Designing a minibinder for an SseB C-terminal domain protein

The target is a bacterial protein containing an SseB C-terminal domain, and the sequence used here may be just one domain of it. The site spans helices and loops near the start of the chain, together with a strand and its flanking helices toward the end. No binding measurements enter this account; every structure and effect is predicted.

Target sequence: MANEQNFLDDPRPEGRQPIPPGHIPLLEAIFSQTPEVEMVLAFTVRAEGVMQSDATFGIWLREDMAHEDKLETMRQLAQAFHVIVEPNYYLDLMLVSPRDRALWQMAVENGDIIYVREEEAVAQQLEQIFQQPPIADEERDIEVMRVL

Starting binder, 86 residues with two helices: DAFYEIFRKQRQKYKKYINELIELEEEIDEAKEAIRELSSGGGSGGSEEEIEKLKKEIKDLKKQMREIMEKMKKSKKEFREAIMAL

Predicted complex (target, then binder):
Amino acid sequence: MANEQNFLDDPRPEGRQPIPPGHIPLLEAIFSQTPEVEMVLAFTVRAEGVMQSDATFGIWLREDMAHEDKLETMRQLAQAFHVIVEPNYYLDLMLVSPRDRALWQMAVENGDIIYVREEEAVAQQLEQIFQQPPIADEERDIEVMRVL
Amino acid sequence: DAFYEIFRKQRQKYKKYINELIELEEEIDEAKEAIRELSSGGGSGGSEEEIEKLKKEIKDLKKQMREIMEKMKKSKKEFREAIMAL
Repeated sequence: MANEQNFLDDPRPEGRQPIPPGHIPLLEAIFSQTPEVEMVLAFTVRAEGVMQSDATFGIWLREDMAHEDKLETMRQLAQAFHVIVEPNYYLDLMLVSPRDRALWQMAVENGDIIYVREEEAVAQQLEQIFQQPPIADEERDIEVMRVL
Repeated sequence: DAFYEIFRKQRQKYKKYINELIELEEEIDEAKEAIRELSSGGGSGGSEEEIEKLKKEIKDLKKQMREIMEKMKKSKKEFREAIMAL
């Protein structure tokens, strides 16, 4: 009995708990119902001395929004995701600038593109971003919200 | 254009691999539920053999999931290399 329960509760073999694959379609549905969202990257951010996230969503919102409206959209997304996130499952939402090429390169290399509203338009914008020099670290403006 | 076609191909591969992982996760969940039912159903000796078979099935399914995750990692590397070659 105890052995069966331990077997059934065994975590996935890759160590830290990733987002379960079955959650991806639910997350995509939320993004699709939020028209301000252009693209979402999923990756892991590792930082010592701070509680690490199990996943971070880098969220690209339409540029024609005021910063306050972007933050409100991020807050609404965090509330929507609360229903999906399990208690020991730390999710961060990161508002990203389309001009932060270094962040996009890192996320593409170490993460996944999990949502794209309009594939051709986003591809054209990404192509332009990859042709630009990276911005300096001190010019980076990153806003992060922990879900829960 | 070339960037868009590389981007679209990677999007298609990602969706394919995610769907495969979802199917494997569902099979694992079904096998786990079967083990729970057999463990609660009176403890016949035949149940222990069936439980062991289900445990081996779950281990094989988890191995298949790891193999898909490695394919996803390789696909991301190939995507990066293709974009950088432009």

All mutations are in the binder. Each candidate is built from, and compared with, the current lead, which at first is the starting binder.

Which way does affinity move with Lys15Val + Lys76Trp?

Prediction: Sharply downward. On the first helix, Val15 cannot replace lysine's salt bridge to target Glu119. On the second, Trp76 hydrogen-bonds to target Asp112 but gives up the salt bridge there and the bond to target Gly111's backbone. Binder Arg11 also loses its bridge to Glu119. These acidic residues probably prefer positive partners.

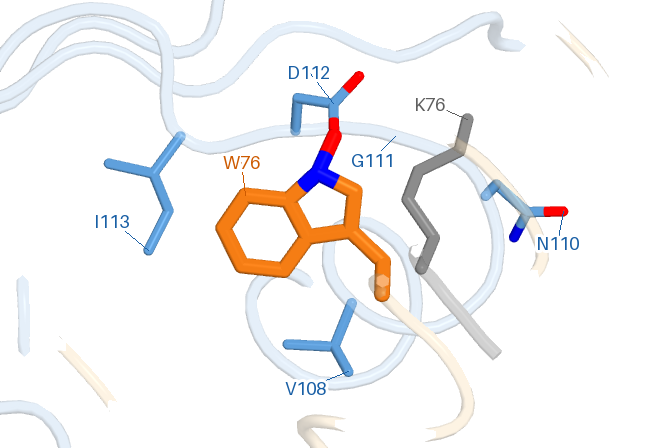
Lys76Trp near target Gly111, Asp112 and Ile113, with the old side chain gray, the new one orange and the target blue. Throughout, dashed lines are the polar contacts of just the one model drawn; the text goes by what most predictions agree on, which may be fewer bonds.

Does Arg11Ser + Lys32Asn give the target a stronger partner?

Prediction: No, a much weaker one, with no reliable placement. In the lead, binder Arg11 bonds to target Ile113's backbone, rests against Val116 and pairs with Glu119, while binder Lys32 bonds to target Leu8's backbone. The short, neutral replacements probably cannot reach these partners.

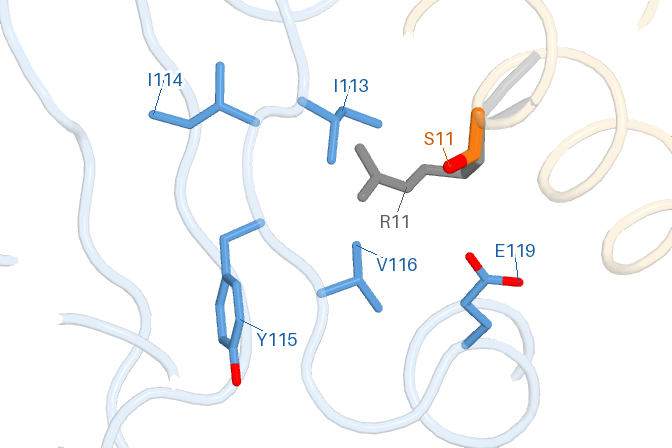
Arg11Ser overlaid on the lead's pose, near target Ile113, Val116 and Glu119.

What would you anticipate from Phe3Arg + Arg66Ile?

Prediction: A steep decline, leaving the binding mode uncertain. Binder Phe3 normally lies against target Ala123, Leu126, Glu127 and Phe130, a largely nonpolar helix face that seems ill suited to arginine. Binder Arg66's contact with target Pro13 may matter too.

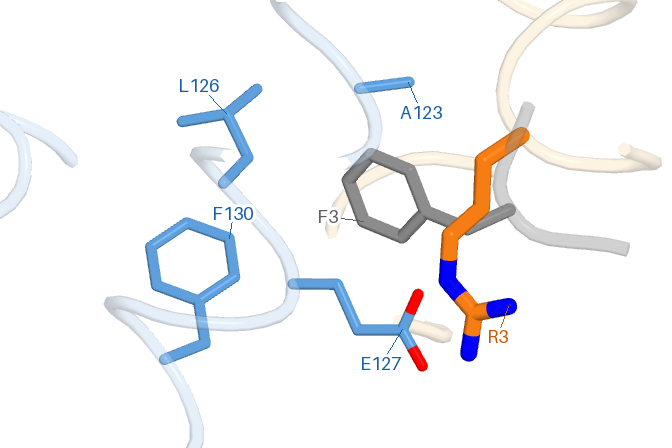
Phe3Arg beside target Ala123, Leu126, Glu127 and Phe130.

Does Arg8Tyr + Glu25Ile + Lys32Trp help binding, or is it a liability?

Prediction: It is a serious liability, and no dependable complex emerges. Binder Arg8 only grazes the target, but binder Glu25 touches target Pro21 and bonds to Gly22's backbone, which isoleucine's side chain cannot do. Tryptophan may also fit poorly where binder Lys32 meets target Leu8.

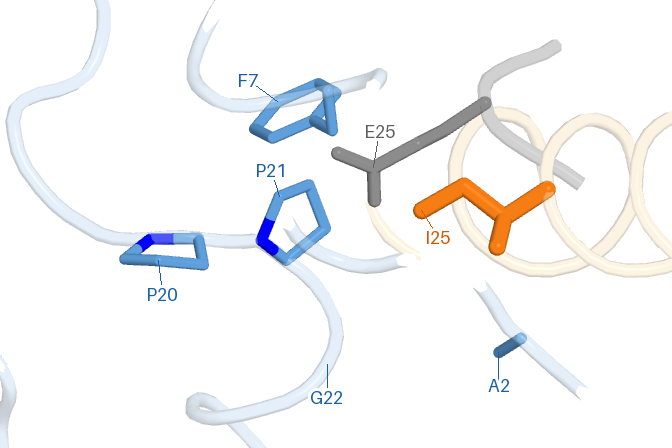
Glu25Ile near target Pro20, Pro21 and Gly22.

Where does Lys15Glu + Ile18Phe take affinity?

Prediction: Far downward, without a trustworthy pose. A negative charge replaces the binder lysine that pairs with target Glu119, inviting repulsion. The larger Phe18 may also crowd target Ile24, which the original isoleucine touches.

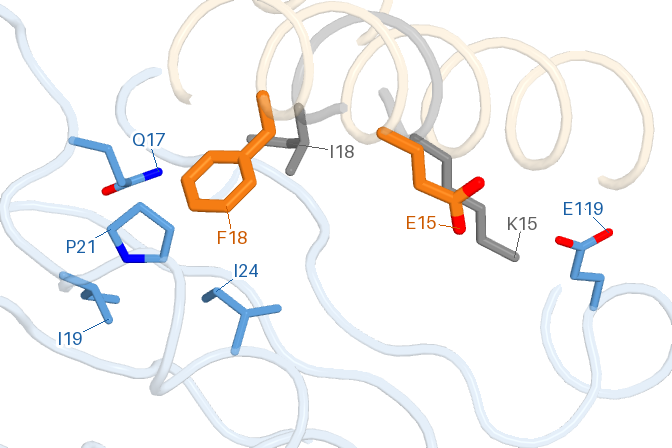
Lys15Glu and Ile18Phe with target Pro21, Ile24 and Glu119.

Could you check whether Phe7Ile + Arg11Gln + Phe79Tyr makes a stronger partner?

Prediction: No, a far weaker one that cannot be placed with confidence. Binder Phe7 normally nestles among target Ile113, Val116, Ala123 and Leu126, a space isoleucine probably underfills. Gln11 lacks the charge for target Glu119, and Tyr79 adds a hydroxyl where phenylalanine meets nonpolar target Val108. Their separate costs are unknown.

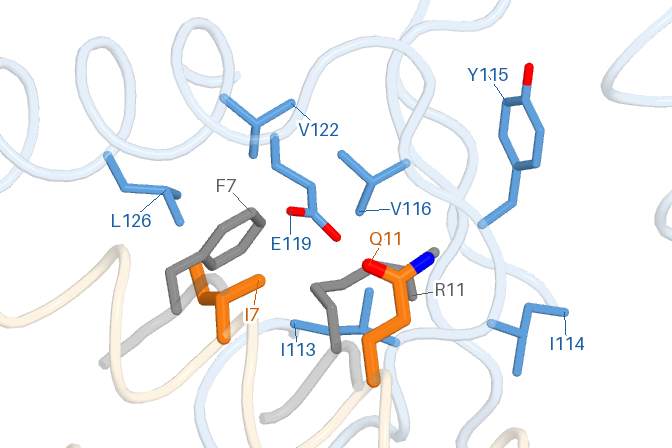
Phe7Ile and Arg11Gln among target Ile113, Val116, Glu119 and Leu126.

If you tried Ile18Gly + Asp29Asn, what would happen to binding?

Prediction: A decline. Glycine removes the contact with target Ile24 and may loosen the first helix, and binder Lys32 loses its bond to target Leu8. Position 29 makes no lasting contact either way, so Gly18 is the likelier cause.

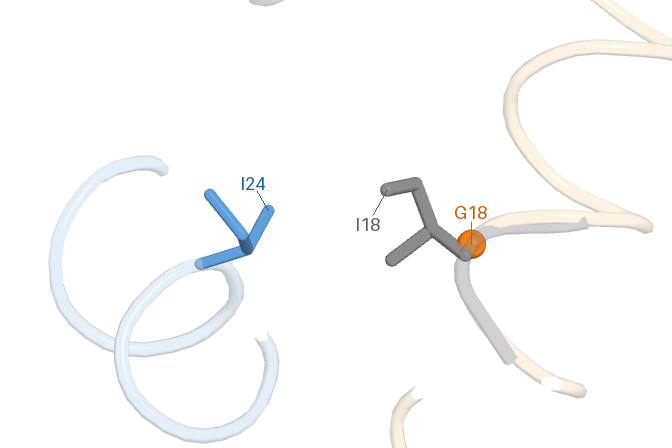
Ile18Gly opposite target Ile24.

Is Leu21Phe + Lys62Gln + Lys76Glu an asset or a liability?

Prediction: A major liability, with the pose unresolved. The original binder lysines, 62 and 76, pair with target Asp10 and Asp112 respectively. Neutralizing one and reversing the other probably costs both bridges, while Phe21 adds bulk where leucine meets target Pro21.

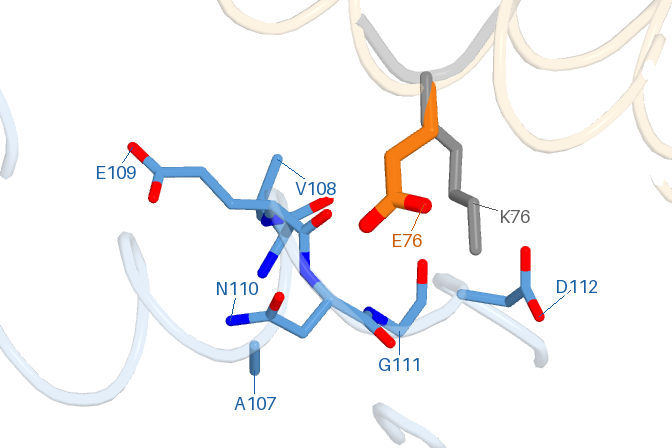
Lys76Glu overlaid on the lead's pose, near target Gly111 and Asp112.

How does affinity respond to Arg11Lys + Glu25Tyr + Met65Pro?

Prediction: It falls sharply, and the binder docks differently. Lys11 pairs with target Asp112 instead of Glu119, and Tyr25 leaves target Pro21 for Leu126, Glu127 and Phe130. Methionine 65 only brushes the target, but proline may distort the second helix, so this is no clean test of lysine against arginine.

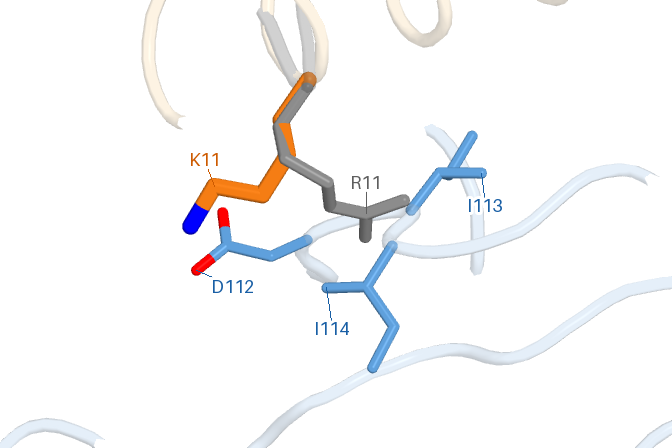
Arg11Lys near target Asp112, Ile113 and Ile114, with the old binder overlaid on the candidate's pose.

Does the target gain a stronger partner from Ile58Val + Arg66Asp + Lys76Arg?

Prediction: Yes, a stronger one, which becomes the current lead with all three mutations. Val58 still touches target Phe7, while Asp66 drops the contact with target Pro13. Arg76 keeps the salt bridge to target Asp112, though not the bond to Gly111, and binder Phe79 now reaches target Ile113. Arginine's broad charged tip may suit Asp112, but the contacts do not clearly explain the gain.

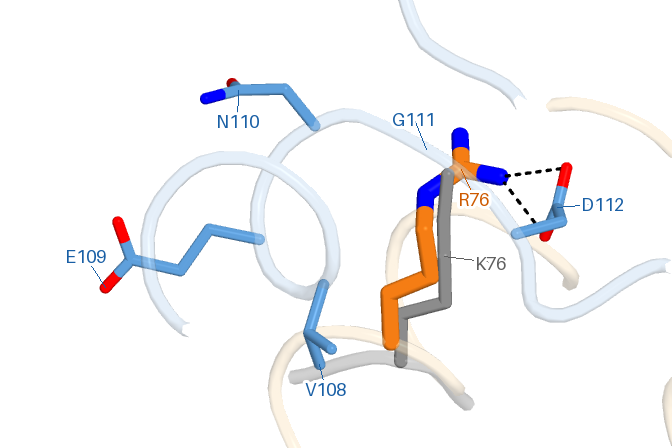
Lys76Arg beside target Gly111 and Asp112.

What outcome would you expect from Phe7Tyr + Tyr14His?

Prediction: A decline. Tyr7 hydrogen-bonds to target Glu119 but leaves Ile113 and Val116, suggesting that the hydroxyl draws the ring from its nonpolar seat. The smaller His14 keeps target Asp112 but loses Ile114, and binder Phe79 slips off target Val108.

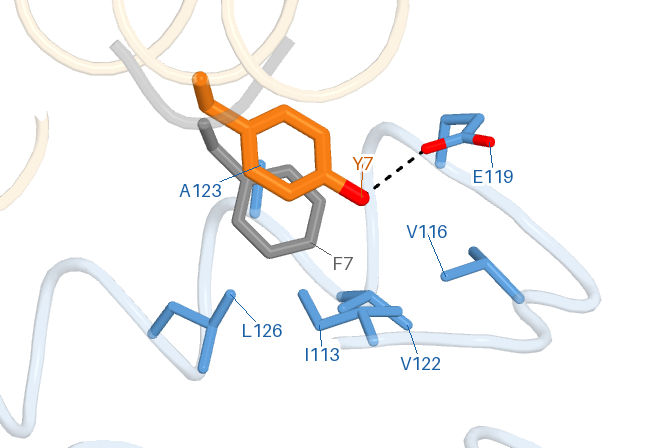
Phe7Tyr among target Ile113, Val116, Glu119 and Leu126.

Does Phe7Val + Glu25Ile + Met72Tyr improve binding or hinder it?

Prediction: It hinders binding greatly, and no convincing arrangement appears. Valine probably leaves a gap by target Ile113 and Leu126, and Ile25 cannot supply the bond to target Gly22. Tyr72 adds bulk where methionine scarcely reaches target Asp112.

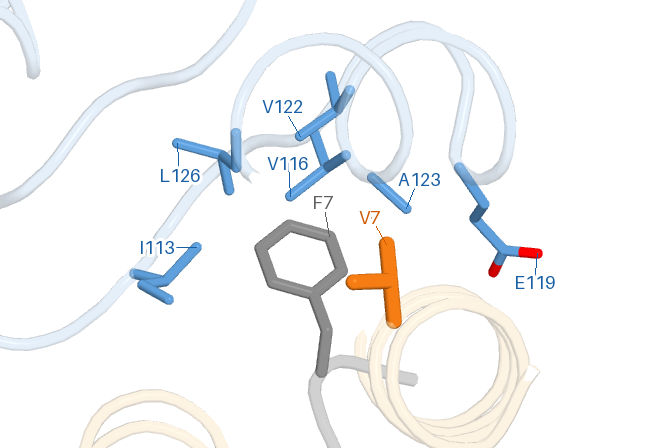
Phe7Val facing target Ile113, Val116, Ala123 and Leu126.

In which direction does Glu25Gln + Met72Ser shift affinity?

Prediction: Downward. Gln25 abandons target Pro21 and Gly22 for a hydrogen bond to Arg12, and Ser72 makes no lasting contact. A new bond from binder Arg80 to target Glu109's backbone does not compensate. Glutamate's charge may help hold it at Gly22.

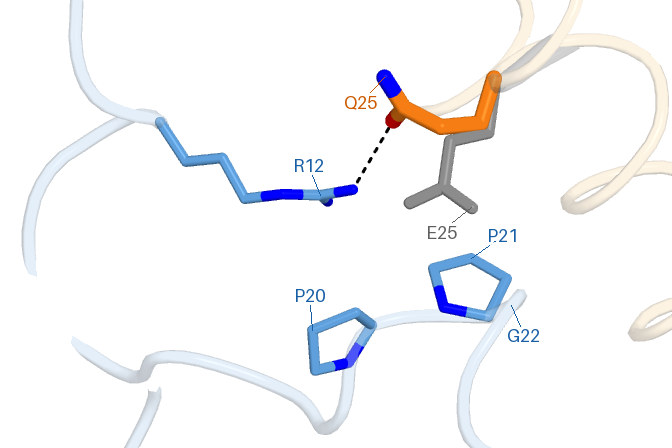
Glu25Gln near target Arg12, Pro21 and Gly22.

Would Ile22Leu + Arg76Lys make a stronger partner than the current lead?

Prediction: No, a weaker one. Leu22 still touches target Pro21 and Pro25, and Lys76 keeps the bridge to target Asp112 while regaining the bond to Gly111. However, binder Phe7 and Phe79 both lose target Ile113. This fits a preference for Arg76, although leucine could be responsible.

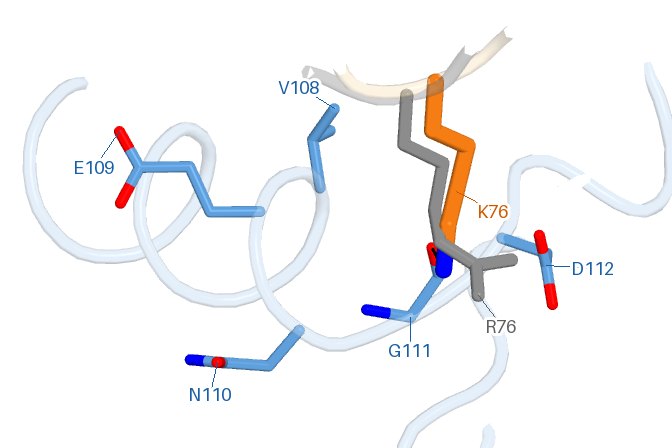
Arg76Lys beside target Gly111 and Asp112.

What should you anticipate with Glu25Tyr + Lys59Arg?

Prediction: A large decline, with no credible docking. Arg59 keeps the charge of the lysine that lies against target Phe7, whereas Tyr25 puts a bulky ring where glutamate meets target Pro21 and Gly22. Tyrosine is the stronger suspect, though neither change is tested alone.

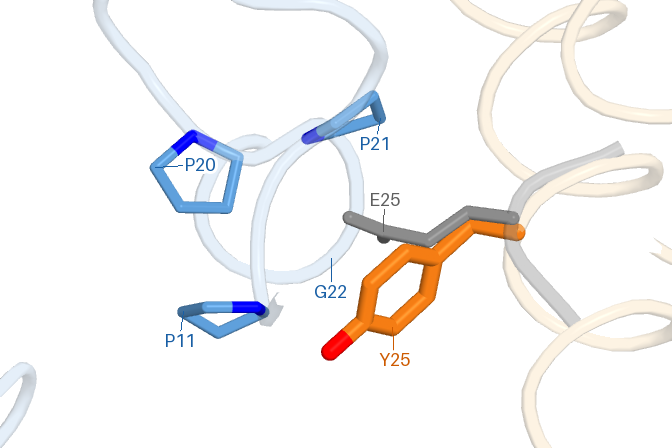
Glu25Tyr near target Pro20, Pro21 and Gly22.

Is Glu50Lys + Met69Tyr a benefit or a liability?

Prediction: It improves binding, and both mutations pass into the current lead. Methionine 69 only skims target Pro18, whereas Tyr69 lies against target Arg16 and Gln17. Binder Met65 settles onto target Pro21, although binder Phe79 leaves Ile113. Covering more of this loop plausibly helps. Position 50 has no lasting contact before or after, but its charge reversal could contribute.

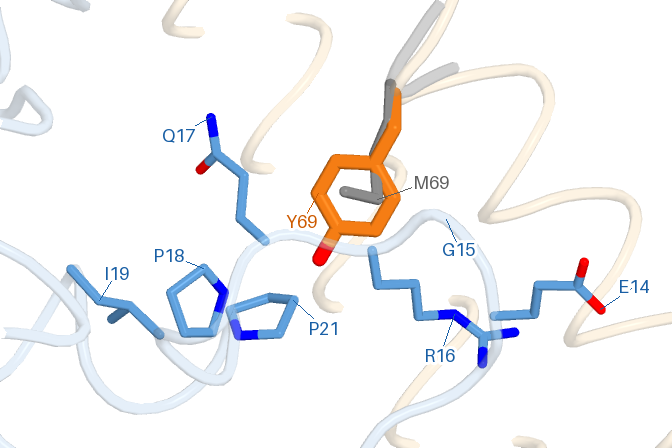
Met69Tyr along target Arg16, Gln17 and Pro18.

Which way does Phe3Met + Tyr14Ser + Lys55Arg send affinity?

Prediction: Steeply downward. Met3 retains only target Glu127, losing Ala123, Leu126 and Phe130. Ser14 trades contact with target Asp112 and Ile114 for a bond to Ile113's backbone, and Arg55 loses target Glu4 and Phe7. Binder Lys15 and Ile35 also disengage. A few new contacts apparently cannot offset such widespread losses.

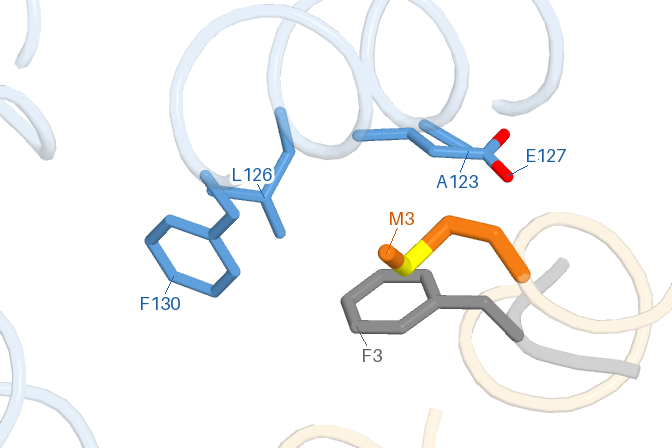
Phe3Met beside target Ala123, Leu126, Glu127 and Phe130.

The best design overall carries Glu50Lys + Ile58Val + Arg66Asp + Met69Tyr + Lys76Arg. It is predicted to bind better than the starting binder, with a confidently modelled interface.

Final sequence: DAFYEIFRKQRQKYKKYINELIELEEEIDEAKEAIRELSSGGGSGGSEEKIEKLKKEVKDLKKQMDEIYEKMKKSRKEFREAIMAL

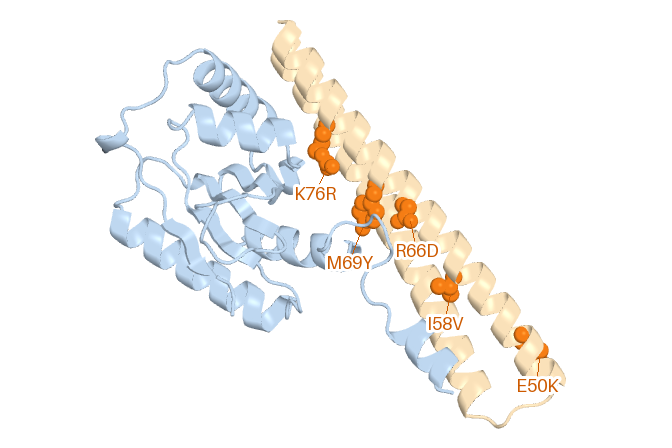
The final complex, with the target pale blue, the binder pale orange and side chains that differ from the start as orange spheres.

What does this target want from a binder? Since mutations always come in groups, preferences at single positions are inferences. The predictions favor phenylalanine at binder positions 3 and 7, on the nonpolar surface around target Leu126, and Tyr14 over target Ile114. They favor positive side chains facing the target's acids: binder Arg11 and Lys15 at Glu119, Lys55 at Glu4, Lys62 at Asp10, and Arg76 at Asp112. Around target Pro21, they favor aliphatic binder residues at 18, 21 and 22, Glu25 for the backbone bond to target Gly22, and Tyr69 along the neighboring loop.

The predictions argue against removing or reversing those positive charges, shrinking the aromatic anchors or making them more polar, replacing binder Glu25, and putting glycine or proline inside the helices. A new hydrogen bond is not expected to repay the loss of close packing or a salt bridge.